Target, a LytTR family transcriptional regulator from Eubacteriales: MKLRIEKGTEYTETEIIIHCLEVDERLNSLIAQIRMYDLTIPVKKEGRNYVLSTDSLYYFESVEEKTFAYQKAEVYECSLRLYELEERLAGTAFTRVGKACVLNTAVVEGVRPMLGGRLEALLENGERIVVSRHYVPAFKMKFGLGEREDV

Starting minibinder, 64 residues: MTIEELLKKMSPSEGFDAAQILGKIIVNGGFVNIKEYQKNKKINPALKKIVEKYFEAMDEEEKQ

In silico complex, binder last:
Amino acid sequence: MKLRIEKGTEYTETEIIIHCLEVDERLNSLIAQIRMYDLTIPVKKEGRNYVLSTDSLYYFESVEEKTFAYQKAEVYECSLRLYELEERLAGTAFTRVGKACVLNTAVVEGVRPMLGGRLEALLENGERIVVSRHYVPAFKMKFGLGEREDV
Amino acid sequence: MTIEELLKKMSPSEGFDAAQILGKIIVNGGFVNIKEYQKNKKINPALKKIVEKYFEAMDEEEKQ
């Protein structure tokens, strides 16, 4: 793998370009790390504004048209809607698990099946999140549960 | 399909591995330990197979 860096005052934003024959598993992992590195989420708590790193966030939940961002033990209000969060977090460990929930799969400790074709995710802080039937296939793919075996 | 029915479909050698893996799952409240699964699924083909059948069997039980 060759790395080239072009520096100049004409570059007003940092840009990463990957030239490759195909995007394989190793390259996908690198891309996910790059995306997580630059991703922060603006939030509010008690009238104060914060910028949180996405690797410190457990999940987002929409309640009565308000979005909340959950850390290990803290809750913040977030001005972004879940669909905006999905777009911003595309290609990361985050995935939609319900109509009102986007979950960071990197903080999932355990998974069990539930009735109705649902799953339950046990998070590292002891919380439990239900994965609705519609979102189960995408959620399973994050862990290789139901993944086809490659040669 | 129940866990008992899943065990009946397995060969004697698969049945022993299934009992060990499913026993750990039962003791853990039905949860598969995801960190452990992802670490070991590449070196233990029985682990991946049995866990996938566990999730399929619970889904089939609901549909039946």
């Amino acid at each position: 793998m060759k790395l080239r860096i072009e520096k100049g005052t004409e570059y007003t934003e940092t840009e990463i370009i990957i030239h490759c024959l195909e995007v394989d598993e190793r390259l996908n992992s690198l891309i996910a790390q790059i995306r997580m590195y630059d991703l922060t989420i603006p939030v509010k708590k008690e009238g104060r504004n914060y910028v949180l790193s996405t690797d410190s966030l457990y999940y987002f939940e929409s309640v009565e048209e308000k979005t909340f961002a959950y850390q290990k033990a803290e809750v913040y209000e977030c001005s972004l809607r879940l669909y905006e969060l999905e777009e911003r977090l595309a290609g990361t460990a985050f995935t939609r698990v319900g109509k009102a929930c986007v979950l960071n799969t990197a903080v999932v400790e355990g998974v069990r099946p539930m009735l109705g074709g649902r799953l339950e995710a046990l998070l590292e802080n002891g919380e439990r999140i239900v994965v609705s039937r519609h979102y189960v296939p995408a959620f399973k793919m994050k862990f290789g549960l139901g993944e086809r075996e490659d040669v | 399909m129940t866990i008992e029915e899943l065990l009946k479909k397995m060969s004697p050698s698969e049945g022993f591995d299934a009992a060990q893996i499913l026993g750990k799952i039962i003791v853990n409240g039905g949860f598969v330990n995801i960190k452990e699964y992802q670490k070991n699924k590449k070196i233990n083909p029985a682990l991946k197979k049995i866990v996938e059948k566990y999730f399929e069997a619970m889904d089939e039980e609901e549909k039946q």

The site comprised a target strand from Glu109 to Leu115, neighbouring strand residues, and a patch around Phe143 and Leu145. Binder residues Val32 and Ile34 formed backbone hydrogen bonds with the strand, while Phe31 and Phe55 lay against it. Throughout, residues numbered above 64 belong to the target and the rest to the binder.

All structures and changes in binding were computed, not measured. Each design was compared with the reference, the best so far, initially the starting minibinder.

## Design 1

The variant with leucine in place of Phe31, aspartate in place of Asn33 and proline in place of Lys35 fell far below the reference in predicted binding. No reliable complex emerged. Leucine may have reduced Phe31's broad packing, and proline could not reproduce Lys35's salt bridge to Glu124.

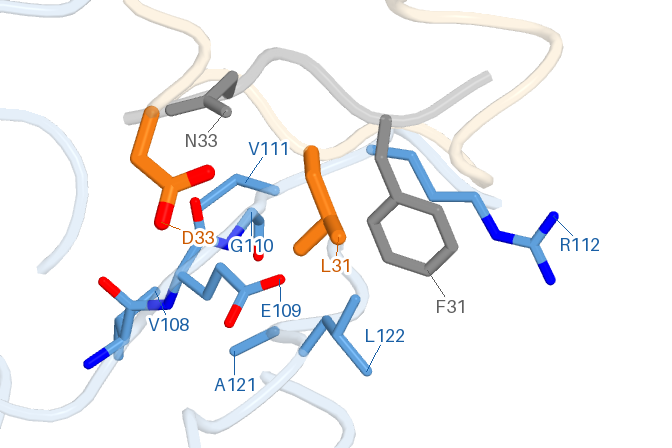
Leu31 and Asp33 overlaid on the reference pose near Glu109, Arg112 and Leu122, with old side chains gray, new ones orange and target residues blue. In every panel, a dashed line is a polar contact in that particular model; a bond that most other predictions lack is treated as absent in the text.

## Design 2

With glutamine in place of both Phe31 and Val32, the binder was expected to bind far less tightly. Its placement was uncertain, but polar amides plausibly suited the hydrophobic Val111 and Leu122 poorly.

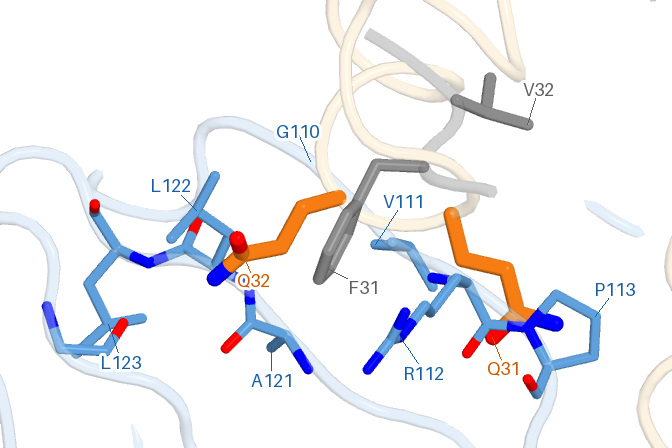
Gln31 and Gln32 overlaid on the reference pose near Val111, Arg112 and Leu122.

## Design 3

This design had tyrosine in place of Phe31, glutamine in place of Asn33 and glutamate in place of Tyr54. Predicted affinity was greatly lowered, and no dependable pose resulted. The added hydroxyl, or loss of the ring against Pro113, may have contributed.

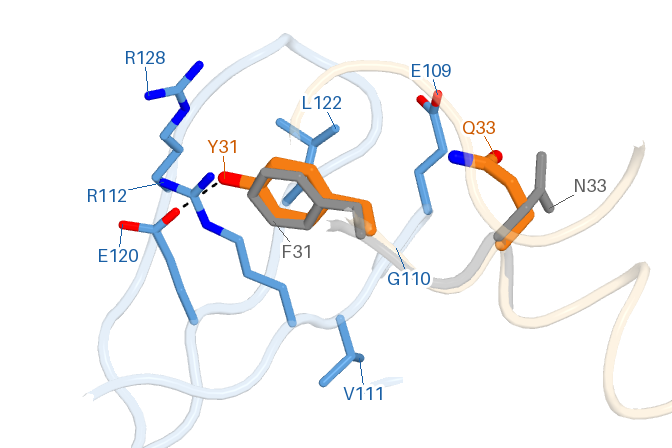
Tyr31 and Gln33 with Glu109, Arg112 and Leu122.

## Design 4

With valine in place of Lys35, asparagine in place of Lys48 and tyrosine in place of Phe55, modelled engagement waned sharply. Both lysines' contacts disappeared, including the Glu124 salt bridge. Tyr55 gained a hydrogen bond to the Val111 backbone but lost contact with Lys140, and the new bond apparently did not compensate.

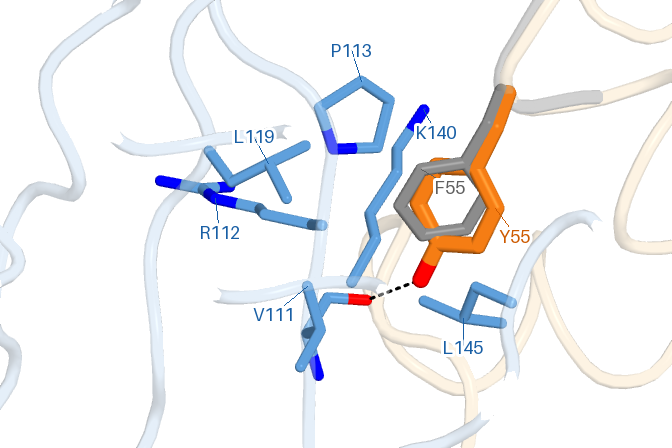
Tyrosine in place of Phe55, with Val111, Pro113 and Lys140.

## Design 5

Histidine in place of Phe55 and isoleucine in place of Glu62 appeared detrimental to predicted binding. Phe55 had reached a largely hydrophobic cluster including Val111, Pro113, Leu119 and Leu145, whereas the smaller, more polar histidine met only Pro113. Ile62 lost the glutamate's contacts with Leu115 and Gly116.

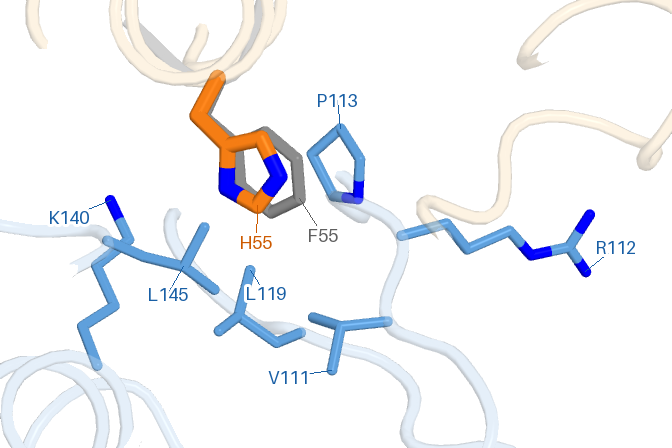
Histidine in place of Phe55, with Pro113, Leu119 and Leu145.

## Design 6

With valine in place of Gln38 and glutamine in place of Phe55, computed association deteriorated severely. The complex could not be modelled reliably, though glutamine probably replaced the hydrophobic ring poorly. Gln38's contact with Phe143 was also at risk.

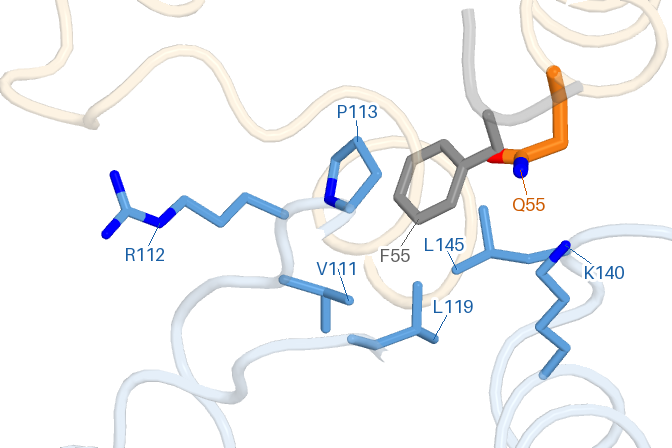
Gln55 overlaid on the reference pose near Val111, Leu119 and Leu145.

## Design 7

The variant with lysine in place of Gly30, arginine in place of Phe31 and tyrosine in place of Lys48 greatly underperformed the reference in predicted binding. Its pose was unresolved; new positive charges near Arg112 and Arg128 may have been repelled.

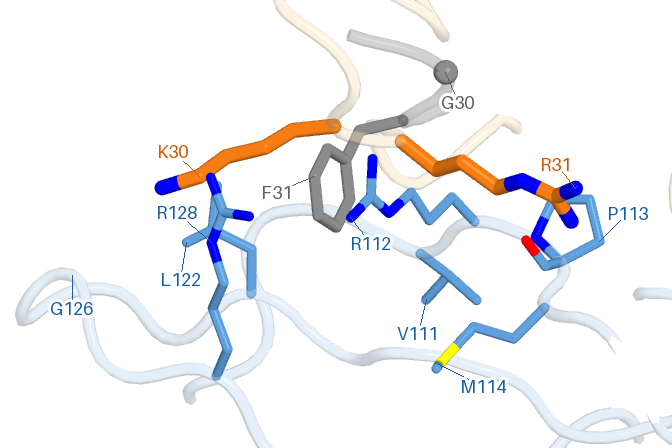
Lys30 and Arg31 overlaid on the reference pose near Arg112 and Arg128.

## Design 8

With asparagine in place of Glu52, tryptophan in place of Tyr54 and tyrosine in place of Glu62, the binder was expected to bind about as well as the reference. Trp54 kept the Pro113 contact. Asn52 gained hydrogen bonds to Gly146, Glu147 and Glu149, while Tyr62 retained packing but lost the bond to Gly116, so the effects may have cancelled.

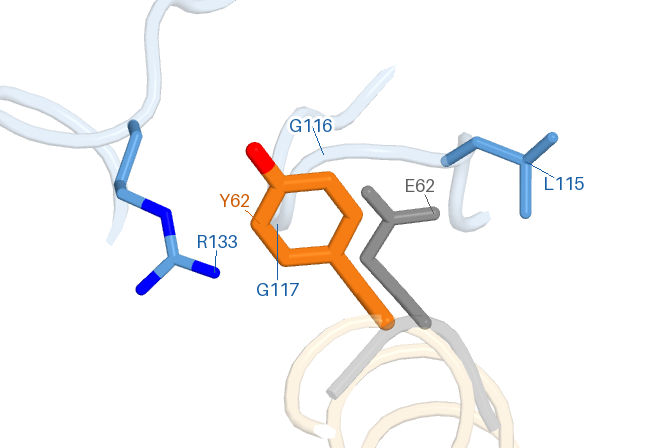
Tyrosine in place of Glu62, with Leu115 and Gly116.

## Design 9

This design had asparagine in place of Tyr54 and methionine in place of Glu62. Predicted affinity was lowered. The short asparagine no longer rested on Pro113, and methionine touched Leu115 without bonding to Gly116. Either loss could have mattered.

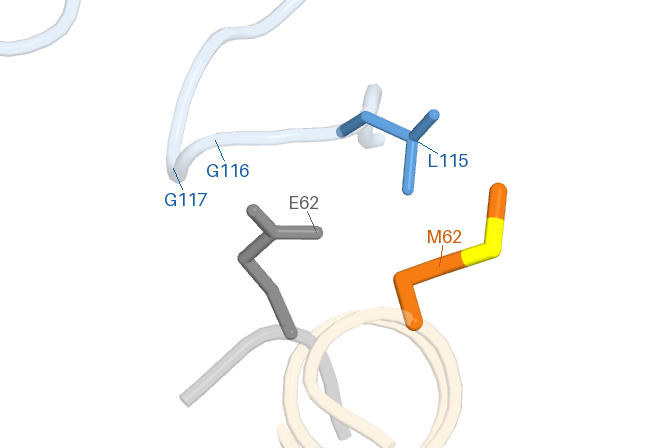
Methionine in place of Glu62, with Leu115 and Gly116.

## Design 10

With tyrosine in place of Gln38 and aspartate in place of Lys48, modelled engagement waned. Tyr38 added hydrogen bonds to the Lys142 and Phe143 backbones, but Lys48's bond to Glu147 and Lys35's salt bridge were lost. Aspartate may also have suited the target's acidic tail poorly.

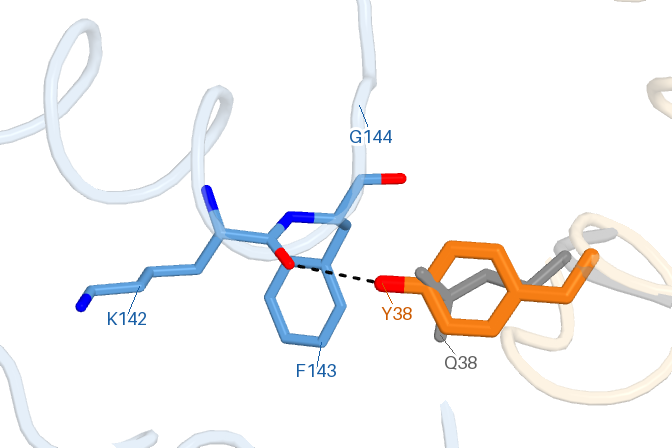
Tyrosine in place of Gln38, with Lys142 and Phe143.

## Design 11

Proline in place of Asn33 and phenylalanine in place of Tyr37 appeared inconsequential for predicted binding. Position 33 still only grazed Glu109, and Phe37 still lay against Leu145, suggesting that the hydroxyl was dispensable.

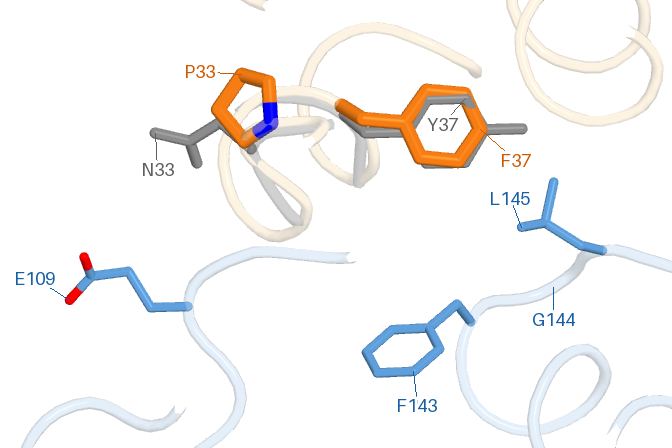
Pro33 and Phe37 with Glu109 and Leu145.

## Design 12

With valine in place of Ile34 and arginine in place of Glu62, computed association seemed to hold. Valine, also branched and hydrophobic, preserved the packing and the backbone bond to Glu109. Arg62 made no lasting contact, suggesting that Glu62 had contributed little overall.

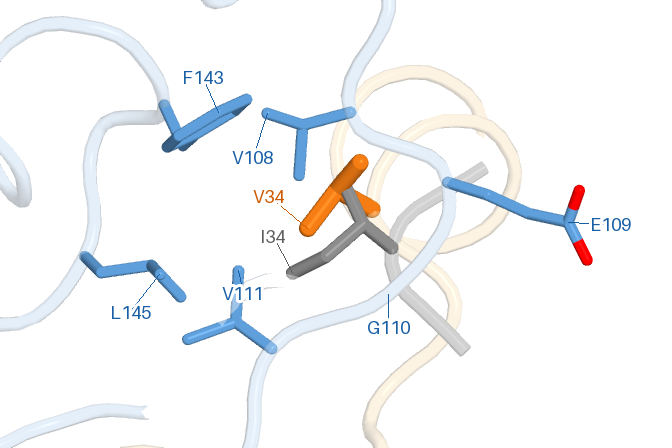
Valine in place of Ile34, with Glu109, Val111 and Phe143.

## Design 13

The variant with leucine in place of Phe31 and histidine in place of both Tyr37 and Lys41 fell far short of the reference in predicted binding. Leu31 did not reach Glu120 or Arg128, consistent with a need for the larger ring. His37 stayed against Leu145 and bonded to the Phe143 backbone, while His41 disengaged from it.

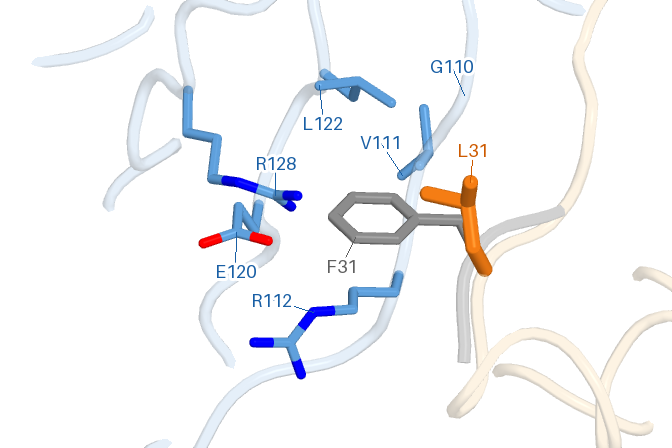
Leucine in place of Phe31, with Glu120, Leu122 and Arg128.

## Design 14

With lysine in place of Tyr37 and tyrosine in place of Phe55, the binder was expected to bind much less tightly. No trustworthy pose was obtained. Both original rings had touched Leu145, where added charge or polarity was plausibly unfavorable.

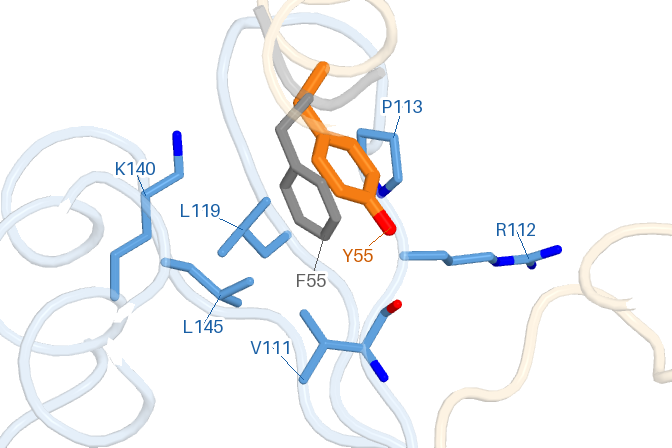
Tyr55 overlaid on the reference pose near Val111, Pro113 and Leu145.

## Design 15

This design had lysine in place of Tyr54 and valine in place of Lys63. Predicted affinity dropped steeply, and the binder could not be placed reliably. Removing Lys63's charge near Arg133 should have eased repulsion, making loss of the Tyr54 ring the likelier cause.

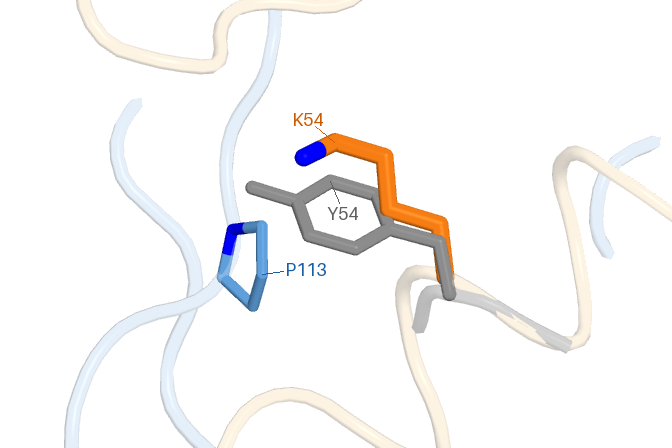
Lysine in place of Tyr54, with Pro113.

## Design 16

With phenylalanine in place of Gly30, glycine in place of Val51 and aspartate in place of Glu52, modelled engagement weakened greatly, leaving no reliable pose. The original residues' marginal contacts did not explain this. A bulkier loop or a glycine-destabilized helix may have altered the binder's shape.

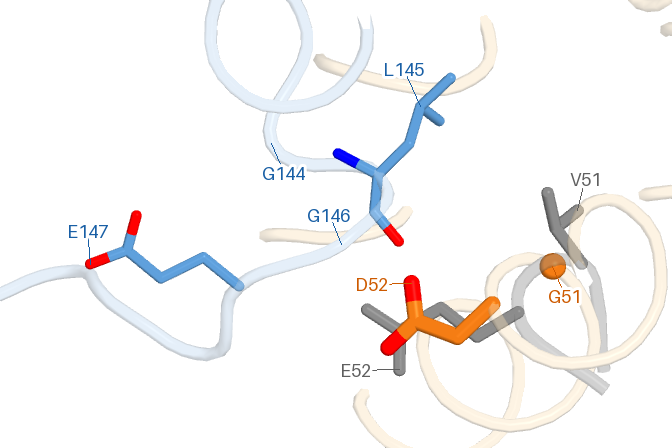
Gly51 and Asp52 with target residues Gly144 to Glu147.

## Design 17

Isoleucine in place of Val32 and threonine in place of Tyr37 appeared highly detrimental to predicted binding. The pose was uncertain, but threonine was probably too short to replace the ring against Leu145.

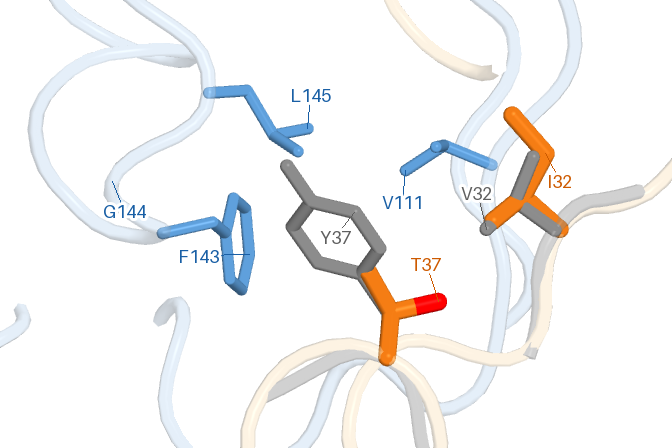
Ile32 and Thr37 with Val111 and Leu145.

## Design 18

With isoleucine in place of Val32, alanine in place of Lys48 and glutamate in place of Asp59, computed association improved. Ile32 kept the backbone bond to Val111 and added packing against Val111 and Leu145. The longer Glu59 reached Pro113 and formed a salt bridge with Lys140 instead of Arg133. These gains apparently outweighed lost contacts at positions 38, 48 and 54, although no mutation was isolated. All three were carried into the new reference.

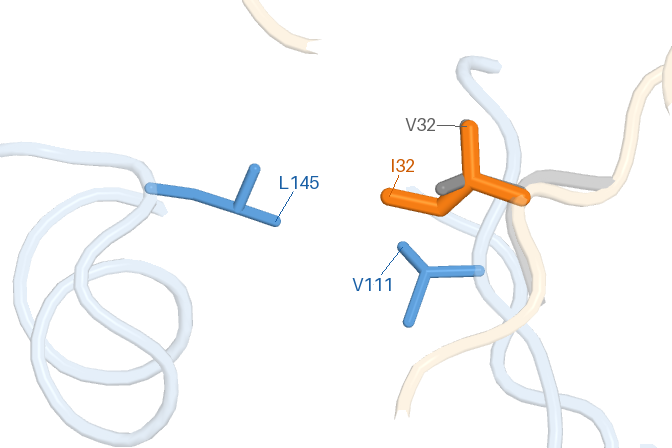
Isoleucine in place of Val32, with Val111 and Leu145.

## Design 19

The variant with alanine in place of Gly15 and leucine in place of Glu62 outperformed the new reference in predicted binding. Leu62 kept the contacts with Pro113, Met114 and Gly116, and exchanged a hydrogen bond to Leu115 for hydrophobic packing. Ala15 made no lasting target contact but may have stabilized its helix. Either could have helped, and both were retained.

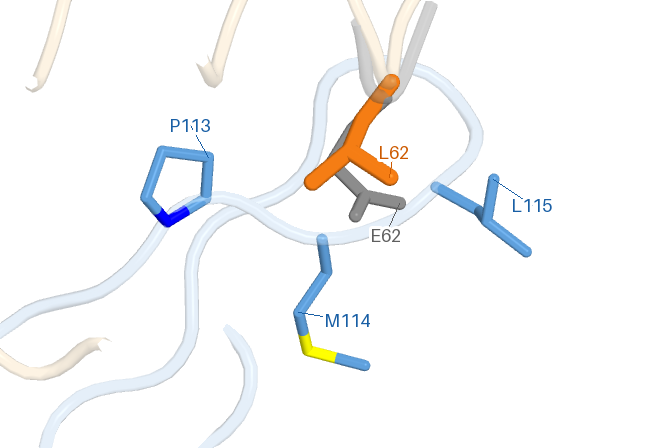
Leucine in place of Glu62, with Pro113, Met114 and Leu115.

## Final design and target preferences

Design 19 was the best overall, with far better predicted binding than the start. It carried Ala15, Ile32, Ala48, Glu59 and Leu62.

Final sequence: MTIEELLKKMSPSEAFDAAQILGKIIVNGGFINIKEYQKNKKINPALAKIVEKYFEAMEEELKQ

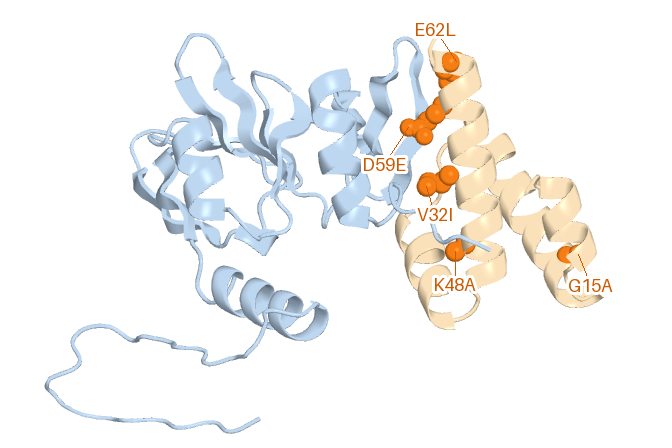
The final complex, with the target pale blue, the binder pale orange and side chains differing from the start as orange spheres.

The predictions favored backbone hydrogen bonds from binder positions 29, 32 and 34 to the target strand, flanked by phenylalanines at 31 and 55. They also favored branched hydrophobic residues at 32 and 34, tyrosine or phenylalanine at 37 against Leu145, a large aromatic at 54 despite its lost contact, and leucine at 62. Lys35 and Glu59 supplied salt bridges to Glu124 and Lys140.

They disfavored every design that replaced Phe31 or Phe55, even with tyrosine, or put a small polar or charged residue at 37 or 54. Extra hydrogen bonds did not reliably help. Because mutations always came in groups, these single-position preferences remained inferences.